# Shaping a minibinder against an RHS repeat protein

A tryptophan lies on a β-strand of this RHS repeat protein from the Patescibacteria group, with basic side chains on one side and a loop of glutamines and acidic residues on the other. A helical minibinder of 91 residues is modelled across that surface. All structures here are predictions, and each outcome comes from scoring their interfaces, not from measurement.

Target sequence: MNRDMPPTGDNSENQGETEANFEIYTAPEITEGIQENIKTTENGQPLKKEITDTNGNVIYRESQWYQQDQEPAPDTLAGHRQQFFGYDDQGRQIEELGQTLSTQKGDSKHENQWRINTKYGEGESKIQTGIIESGADAGHAWRITRDVYKDFGNGRRILIETNEILEQGQNPEKPIAGPVSQKLKFFDGHKWLGDKTKNMQTGEETENLAANVKQLPNWSE

Starting binder: MIFFPFPPFFLFQFLSIRDFKRMFRLAREYFRELRESDLSREEQREEAEEFFDHFYYAFPYKLANVRDEDEFDQLLALYQRFGRLYRRFLR

Predicted complex (target, then binder):
Amino acid sequence: MNRDMPPTGDNSENQGETEANFEIYTAPEITEGIQENIKTTENGQPLKKEITDTNGNVIYRESQWYQQDQEPAPDTLAGHRQQFFGYDDQGRQIEELGQTLSTQKGDSKHENQWRINTKYGEGESKIQTGIIESGADAGHAWRITRDVYKDFGNGRRILIETNEILEQGQNPEKPIAGPVSQKLKFFDGHKWLGDKTKNMQTGEETENLAANVKQLPNWSE
Amino acid sequence: MIFFPFPPFFLFQFLSIRDFKRMFRLAREYFRELRESDLSREEQREEAEEFFDHFYYAFPYKLANVRDEDEFDQLLALYQRFGRLYRRFLR
Repeated sequence: MNRDMPPTGDNSENQGETEANFEIYTAPEITEGIQENIKTTENGQPLKKEITDTNGNVIYRESQWYQQDQEPAPDTLAGHRQQFFGYDDQGRQIEELGQTLSTQKGDSKHENQWRINTKYGEGESKIQTGIIESGADAGHAWRITRDVYKDFGNGRRILIETNEILEQGQNPEKPIAGPVSQKLKFFDGHKWLGDKTKNMQTGEETENLAANVKQLPNWSE
Repeated sequence: MIFFPFPPFFLFQFLSIRDFKRMFRLAREYFRELRESDLSREEQREEAEEFFDHFYYAFPYKLANVRDEDEFDQLLALYQRFGRLYRRFLR
């Protein structure tokens, strides 16, 4: 089950933050069986927090980064990312709600709020759609699909993963609508062997091999 | 002095983690050569600040846009190493 986001205005009072502080969403409440894992910088400032439900699924993640010309401190906070995750009954991620707020030296700000939904079909198929709902890149939307391209039996198969931009949105620096990439992913059971990727803008093809794999298999059809 | 011009800010969002790792290596060489130069310490700091400004906008922008968690963690680690490199040089 996914937590509501954004919480009401309770996050508007972020005490002790810098003048460039962001509006920060309220993290989920820690209850019995819920685990919290925190990483800090060497001098003890927050760096990453994950909250994990009783099934071992991360339901919340938070990350921070600090102005690079100063030591980490509350008043040198340069960015904050928050993510909320929802899962189906099988423990597969079906929803992500997220926010990134950042500043640069001076007054430049870059912030986005997004929603990502994933639907799973039969077998290994899935469709993931994402949209930046507000912020600098508002309206930018994408879709990533995964299907079985060819099944050779005994766990040997090739999955095809397509990435396309559905909408450029308001930021002209984001990619325009259209295909981005097509990837053939080679698996032998649970073992990923590598990928072949086609850049749909240029037609260029590349290979990426798993460790200790010398070449992608040429399985008989 | 070996200098490698960094790409314009608007192109940083298209750079891979491998590109950022390469830029960090080049930055480390640049600061070392600058420290060993015949410039005064004040001049060295001025040059370092000008050089560092190329990164000041790029890393936060990229961090705000990365979706893959493993890539984000690697980029954040580089971001912190860059900060430490720069602060160490300024001392």

The tryptophan is target Trp65, initially surrounded by binder Leu63, Phe72 and Tyr79. Binder Glu69 pairs with the target's Lys48, Arg61 and Arg81, while binder Arg87 engages the target loop from Gln68 to Glu71. Each candidate is made from the best design so far, called the parent.

## Candidate 1: I2S, L26E, Y56Q

Together, I2S, L26E and Y56Q are predicted to strengthen binding, and this becomes the parent. Binder positions 2 and 26 make no lasting target contact. In helix 3, Tyr56 lies against target Gln104 and Lys105 and hydrogen-bonds to the latter's backbone, whereas glutamine only grazes the area. These contacts do not explain the gain.

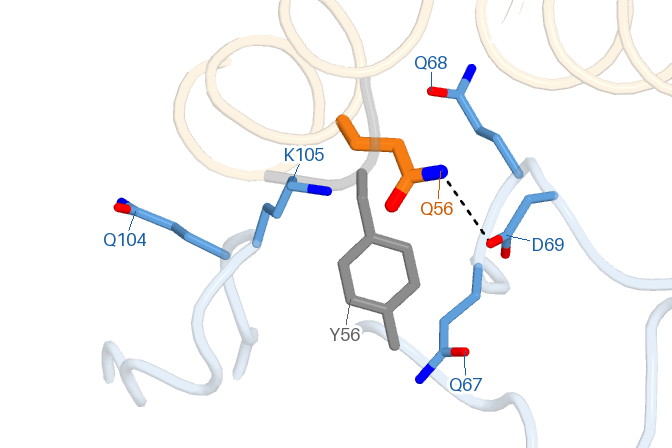
Y56Q, with the old side chain gray, the new one orange, and target residues including Gln68, Gln104 and Lys105 blue. The close-ups each come from a single predicted structure, whose polar contacts are dashed; the discussion ignores those that don't recur across predictions.

## Candidate 2: V66D, F72D, L76N

With V66D, F72D and L76N, predicted binding is far weaker, and the binder cannot be placed reliably. In the parent's helix 4, Phe72 rests on target Ser63, Trp65 and Arg81, and Leu76 on target Leu47; binder Val66 just brushes target Arg81. Making all three polar probably dismantles a hydrophobic face.

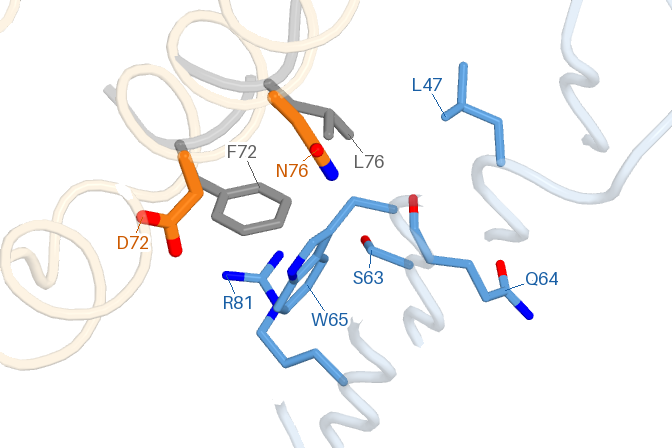
F72D and L76N laid onto the parent's pose, near target Leu47, Trp65 and Arg81.

## Candidate 3: D19S, F72I, R87A

D19S, F72I and R87A give a much poorer predicted binder, again of uncertain placement. Binder Asp19 has no regular partner, but Arg87 hydrogen-bonds to the backbone of target Gln68 and Gln70 and pairs with Glu71. Alanine can do neither, and isoleucine lacks the flat ring of binder Phe72. Either loss could be responsible.

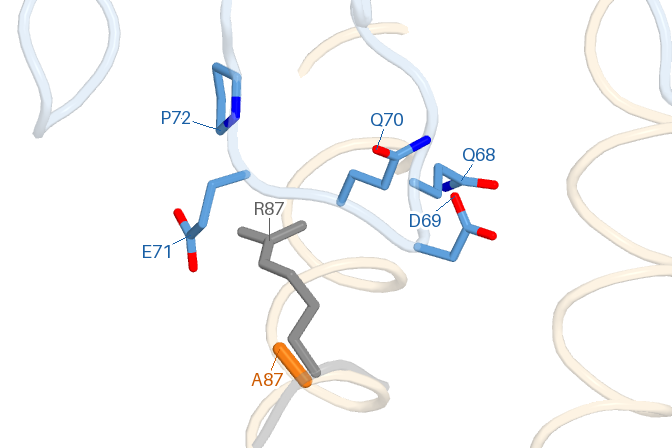
R87A laid onto the parent's pose, beside target Gln68 through Pro72.

## Candidate 4: F59L, F72L

The predicted effect of F59L with F72L is strongly negative. Binder position 59 has no stable contact either way. Leu72 still reaches target Arg81 but gives up Ser63 and Trp65. Binder Leu76 moves from target Leu47 to Trp65, and binder Glu69 loses target Lys48. Hydrophobicity alone seems insufficient at 72, although F59L may also disturb the binder's own packing.

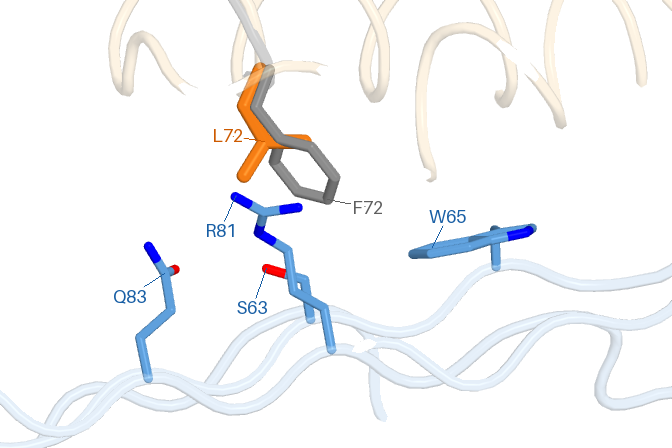
F72L among target Ser63, Trp65, Arg81 and Gln83.

## Candidate 5: Q13I, F14Y, L63V

The candidate carrying Q13I, F14Y and L63V is inferior by the score. Both helix 1 positions let go of target Pro175, and Tyr14 meets target Val180 instead of Gln201. The shorter Val63 no longer reaches target Trp65, and binder Asn65 loses its hydrogen bond to target Lys174. Separate patches loosen together, so the cost cannot be assigned.

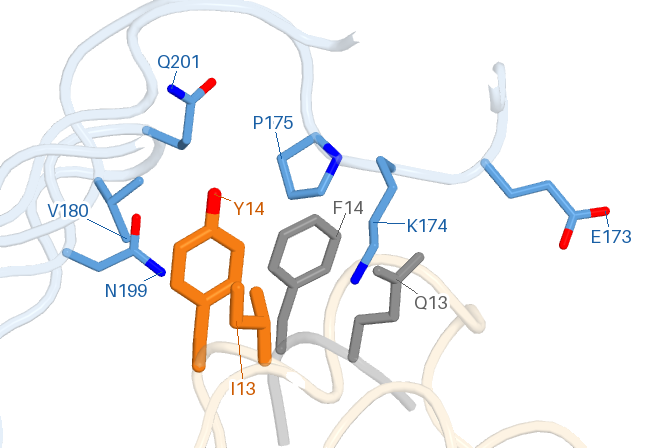
F14Y and Q13I near target Lys174, Pro175, Val180 and Gln201.

## Candidate 6: F72Y, Y79R

F72Y and Y79R are predicted to weaken binding greatly, leaving no trustworthy arrangement of the complex. The parent's Tyr79 lies along target Trp65, Tyr66 and Gln68 and hydrogen-bonds to the Tyr66 backbone. Flexible, charged arginine may be a poor substitute, or there may be no room for a hydroxyl at binder position 72.

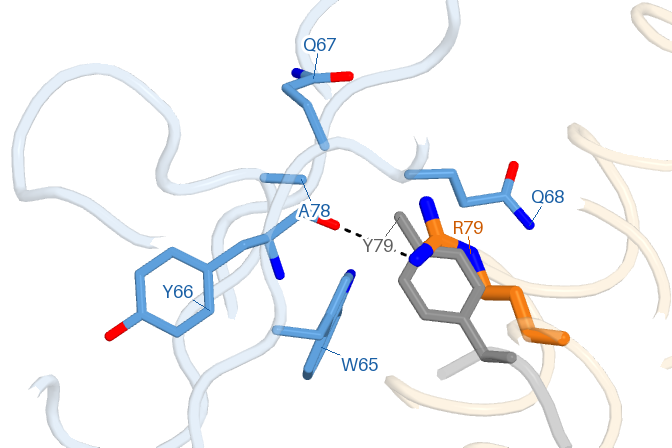
Y79R beside target Trp65, Tyr66 and Gln68.

## Candidate 7: R18Y, E69Q

R18Y and E69Q leave predicted binding about the same, and the parent stays. Binder position 18 trades a hydrogen bond to the target Glu207 backbone for contact with Thr206. Gln69 surrenders the salt bridges to the basic patch but hydrogen-bonds to target Arg61, while binder Leu76 gains target Trp65. Those bridges appear dispensable, unless the new contacts compensate.

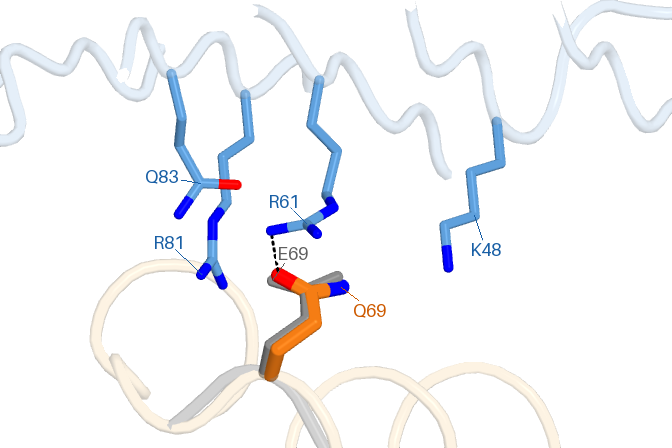
E69Q facing target Lys48, Arg61 and Arg81.

## Candidate 8: Q56Y, R91H

After Q56Y and R91H, predicted binding is weaker. The restored tyrosine touches target Lys105 and hydrogen-bonds to Gln67, while the binder's terminal residue loses its salt bridge to target Glu71. A preference for glutamine at 56 would fit candidate 1, but the lost charge is another possible cause.

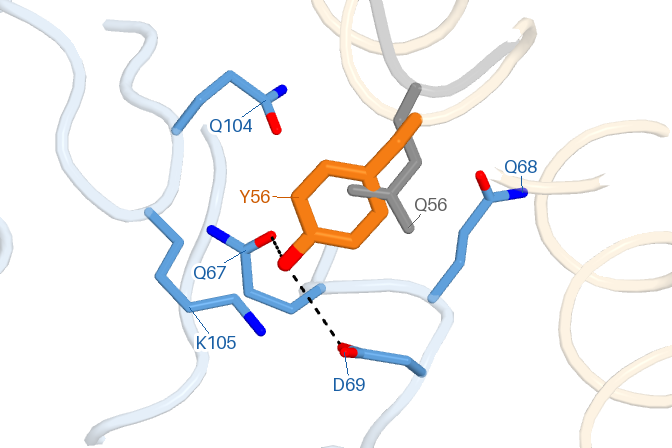
Q56Y near target Gln67, Gln104 and Lys105.

## Candidate 9: P60G, Y61H

P60G and Y61H make a better predicted binder, and both are carried forward. Gly60 only skims target Trp65, and His61 drops the tyrosine's contact with target His110. Binder Gln56 and Arg87 gain hydrogen bonds to target Gln68, though Tyr79 loses its own and Arg87 parts from target Glu71. Removing proline may let helix 3 settle differently, but that replacement is not tested alone.

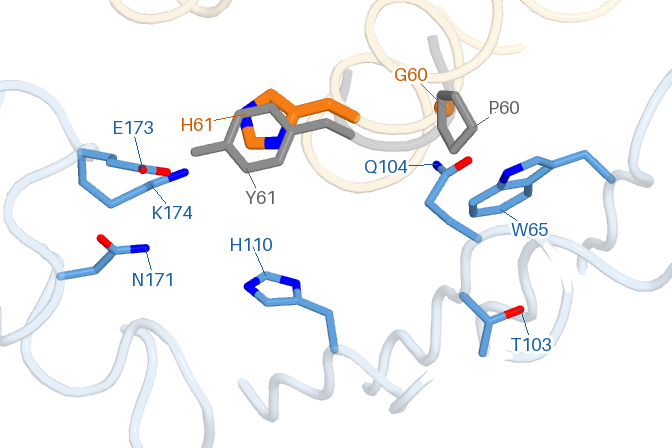
Y61H and P60G with target Trp65, Gln104 and His110.

## Candidate 10: V66Y, Y79W

Combining V66Y with Y79W has a large negative predicted effect. Binder position 66 keeps its backbone hydrogen bond to target Arg81, and Trp79 retains most of the tyrosine's contacts, apart from packing against target Tyr66. Binder Asp53 loses its salt bridge to target Lys105, and Arg87 a hydrogen bond to target Gln68. Bulkier rings may strain the fit, but the contacts hardly account for so steep a fall.

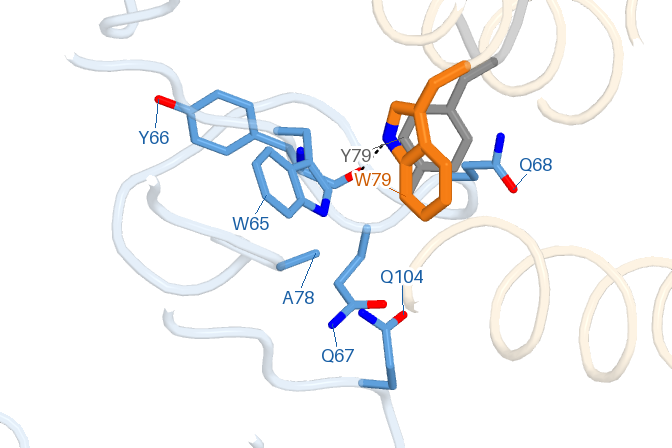
Y79W alongside target Trp65, Tyr66 and Gln68.

## Candidate 11: Q56E, L63I

Q56E and L63I yield a poorer predicted binder. Glu56 keeps the hydrogen bond to the target Gln68 backbone but leaves Gln67, and Ile63 still meets target Trp65. With so little visible change, I can only suggest an unwelcome charge near the acidic loop, or β-branching that suits helix 3 less well.

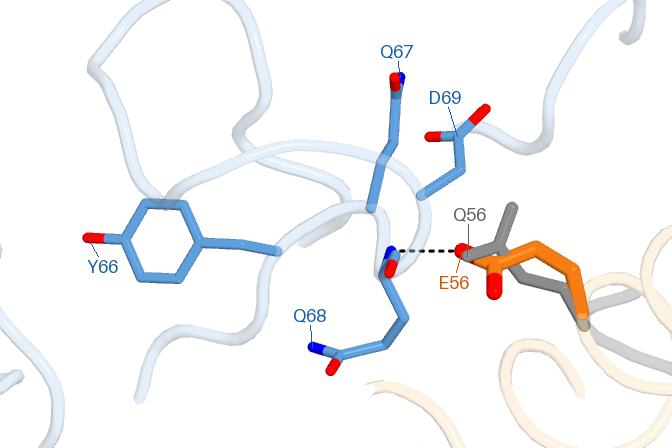
Q56E beside target Tyr66 through Asp69.

## Candidate 12: Q13E, G60E

With Q13E and G60E, the candidate is superior by the score and becomes the parent. Glu13 stays against target Pro175 and exchanges a hydrogen bond to the Glu173 backbone for packing and a salt bridge with Lys174. Glu60 makes only glancing contacts, but glutamate favors a helix more than glycine does. Either effect could outweigh the losses: binder Gln56 and Tyr79 release their hydrogen bonds to the target backbone, and Tyr79 leaves target Trp65.

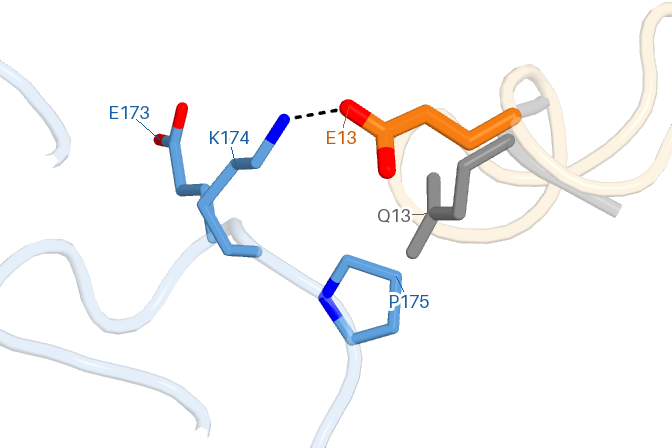
Q13E next to target Glu173, Lys174 and Pro175.

## Candidate 13: F52V, V66T

For F52V with V66T, predicted binding is much weaker. Phe52, in helix 3, covers target Gln68 and Asp69, whereas valine scarcely reaches Gln68. Thr66 remains as marginal as the valine it replaces. Binder Tyr57 loses target Gln104, and Phe72 loses target Trp65, which binder Glu60 and Tyr79 now touch; Glu60 also nears the like charge of target Asp107. The missing ring plausibly unsettles this arrangement, though threonine may contribute.

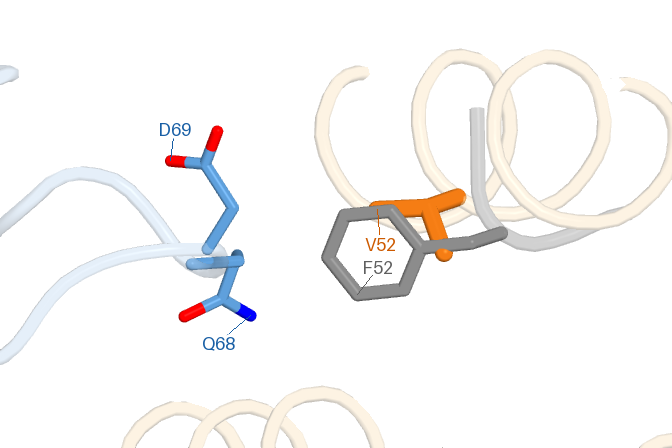
F52V opposite target Gln68 and Asp69.

## Candidate 14: F12K, N65P, R67M

F12K, N65P and R67M are predicted to weaken binding sharply. Pro65, at the end of helix 3, touches target Trp114 but forfeits the hydrogen bond to Lys174. Met67 loses the arginine's contact with target Trp142, and Lys12 adds only faint contacts. The binder shifts, gaining some contacts but drawing its Phe52 and Tyr86 off target Asp69. No single cause stands out.

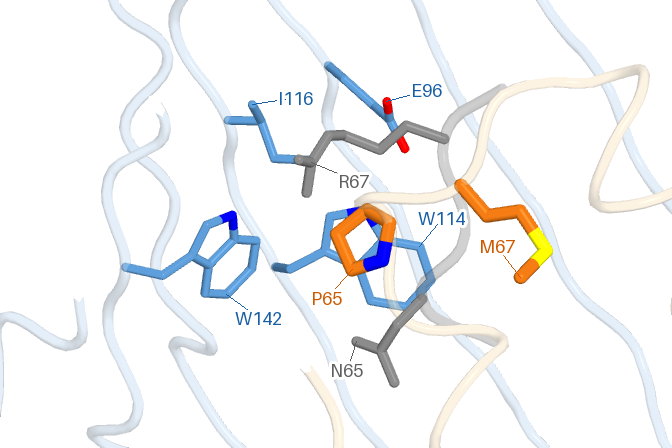
N65P and R67M near target Trp114 and Trp142, with the parent laid onto the new pose.

## Candidate 15: F59P, N65P

The pair F59P and N65P is far inferior by the score. Binder Pro65 exchanges the bond to target Lys174 for contact with Trp114 and Trp142, while position 59 stays off the target. New hydrogen bonds from binder Glu13 and Tyr79 bring no rescue. Proline lacks a backbone amide hydrogen, so both replacements may distort helix 3.

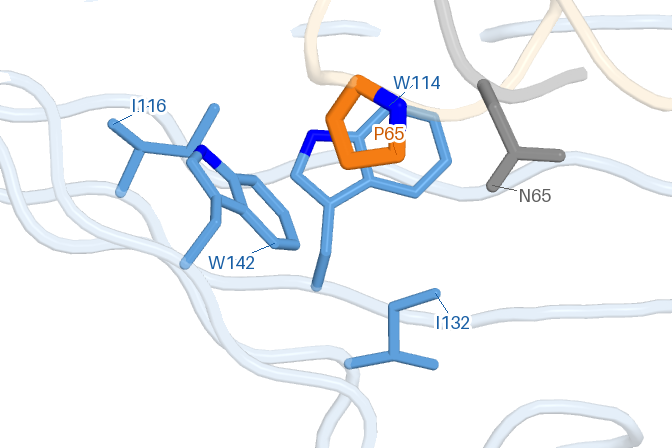
N65P by target Trp114, Ile116, Ile132 and Trp142, with the parent laid onto the new pose.

## Candidate 16: N65P, V66T

N65P and V66T produce a far poorer predicted binder. Here proline finds no lasting partner in place of target Lys174. The Thr66 backbone bonds to target Arg81 and binder Arg67 gains target Ile116, but binder Leu76 slips off target Trp65. Both replacements appear in earlier steep declines, so either may matter.

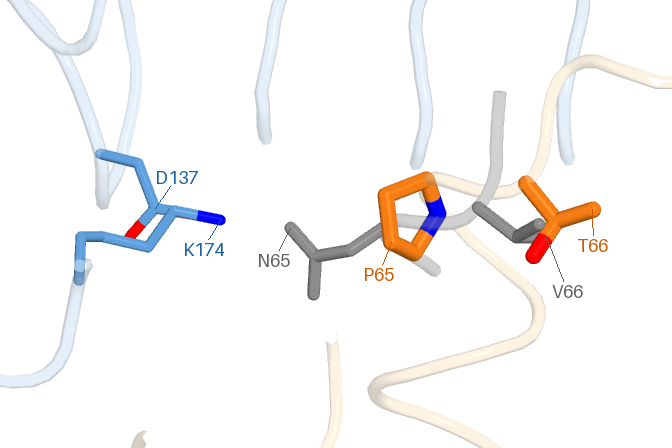
V66T and N65P with target Asp137 and Lys174.

## Candidate 17: R22E, L63V, N65P

For R22E, L63V and N65P, the predicted effect is heavily negative. Binder position 22 stays out of contact, Val63 only grazes target Trp65, and Pro65 meets target Trp142 instead of Lys174. The binder moves, bringing its Phe59 and Glu60 onto target Trp65 and pulling Phe52 from the target loop. This fits a need for leucine's reach, asparagine's hydrogen bond, or both.

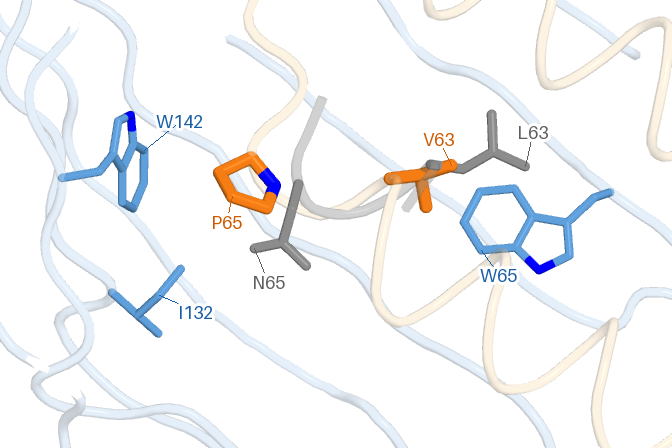
N65P and L63V near target Trp65, Ile132 and Trp142, with the parent laid onto the new pose.

## Candidate 18: A64P, N65P

A64P and N65P leave predicted binding far weaker. The adjacent prolines spread over target Thr100, Trp114 and Trp142, and binder Glu13 and Tyr57 gain hydrogen bonds. Yet the bond from position 65 to target Lys174 disappears, and binder Phe72 lifts off target Trp65. Added peripheral contact apparently cannot repay those losses or the likely backbone strain.

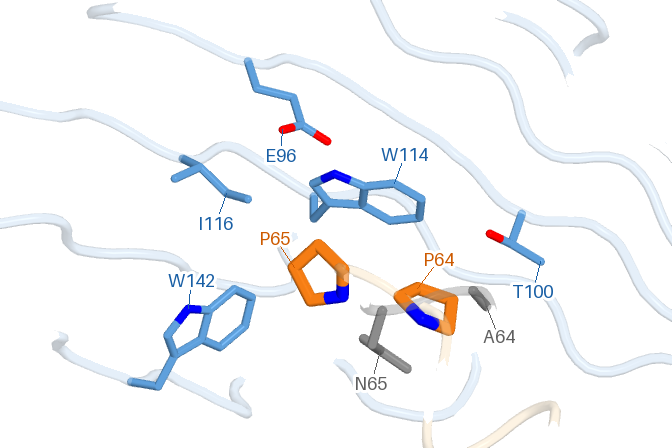
A64P and N65P by target Thr100, Trp114 and Trp142, with the parent laid onto the new pose.

## What the predictions favor

The best design is candidate 12, a far better predicted binder than the start, with a confidently modelled interface. Relative to the start it carries I2S, Q13E, L26E, Y56Q, P60E and Y61H.

Final binder: MSFFPFPPFFLFEFLSIRDFKRMFREAREYFRELRESDLSREEQREEAEEFFDHFQYAFEHKLANVRDEDEFDQLLALYQRFGRLYRRFLR

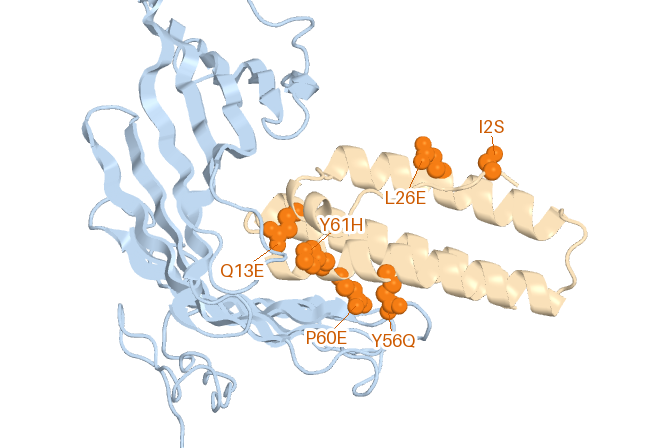
The final complex, with the target pale blue, the binder pale orange, and side chains that differ from the start as orange spheres.

Because replacements always come in groups, preferences at single positions are inferences. The predictions favor a fitted hydrophobic cover for target Trp65, made of binder Phe72, Leu63 and Leu76. Every candidate that alters Phe72 falls steeply, even with leucine or tyrosine. Along the target loop from Gln68 to Glu71, the best model places the rings of binder Phe52, Tyr79 and Tyr86, with Arg87 supplying hydrogen bonds and a complementary charge.

Around target Lys174 and Pro175, the favored binder offers an acid at 13, phenylalanine at 14 and a hydrogen-bonding asparagine at 65. The basic patch seems more tolerant, accepting glutamate or glutamine at binder position 69. The predictions argue against polar residues in the hydrophobic cover, β-branched side chains at 52 or 63, and bulkier or charged ones at 79. They also consistently disfavor proline in helix 3, even where it adds contacts.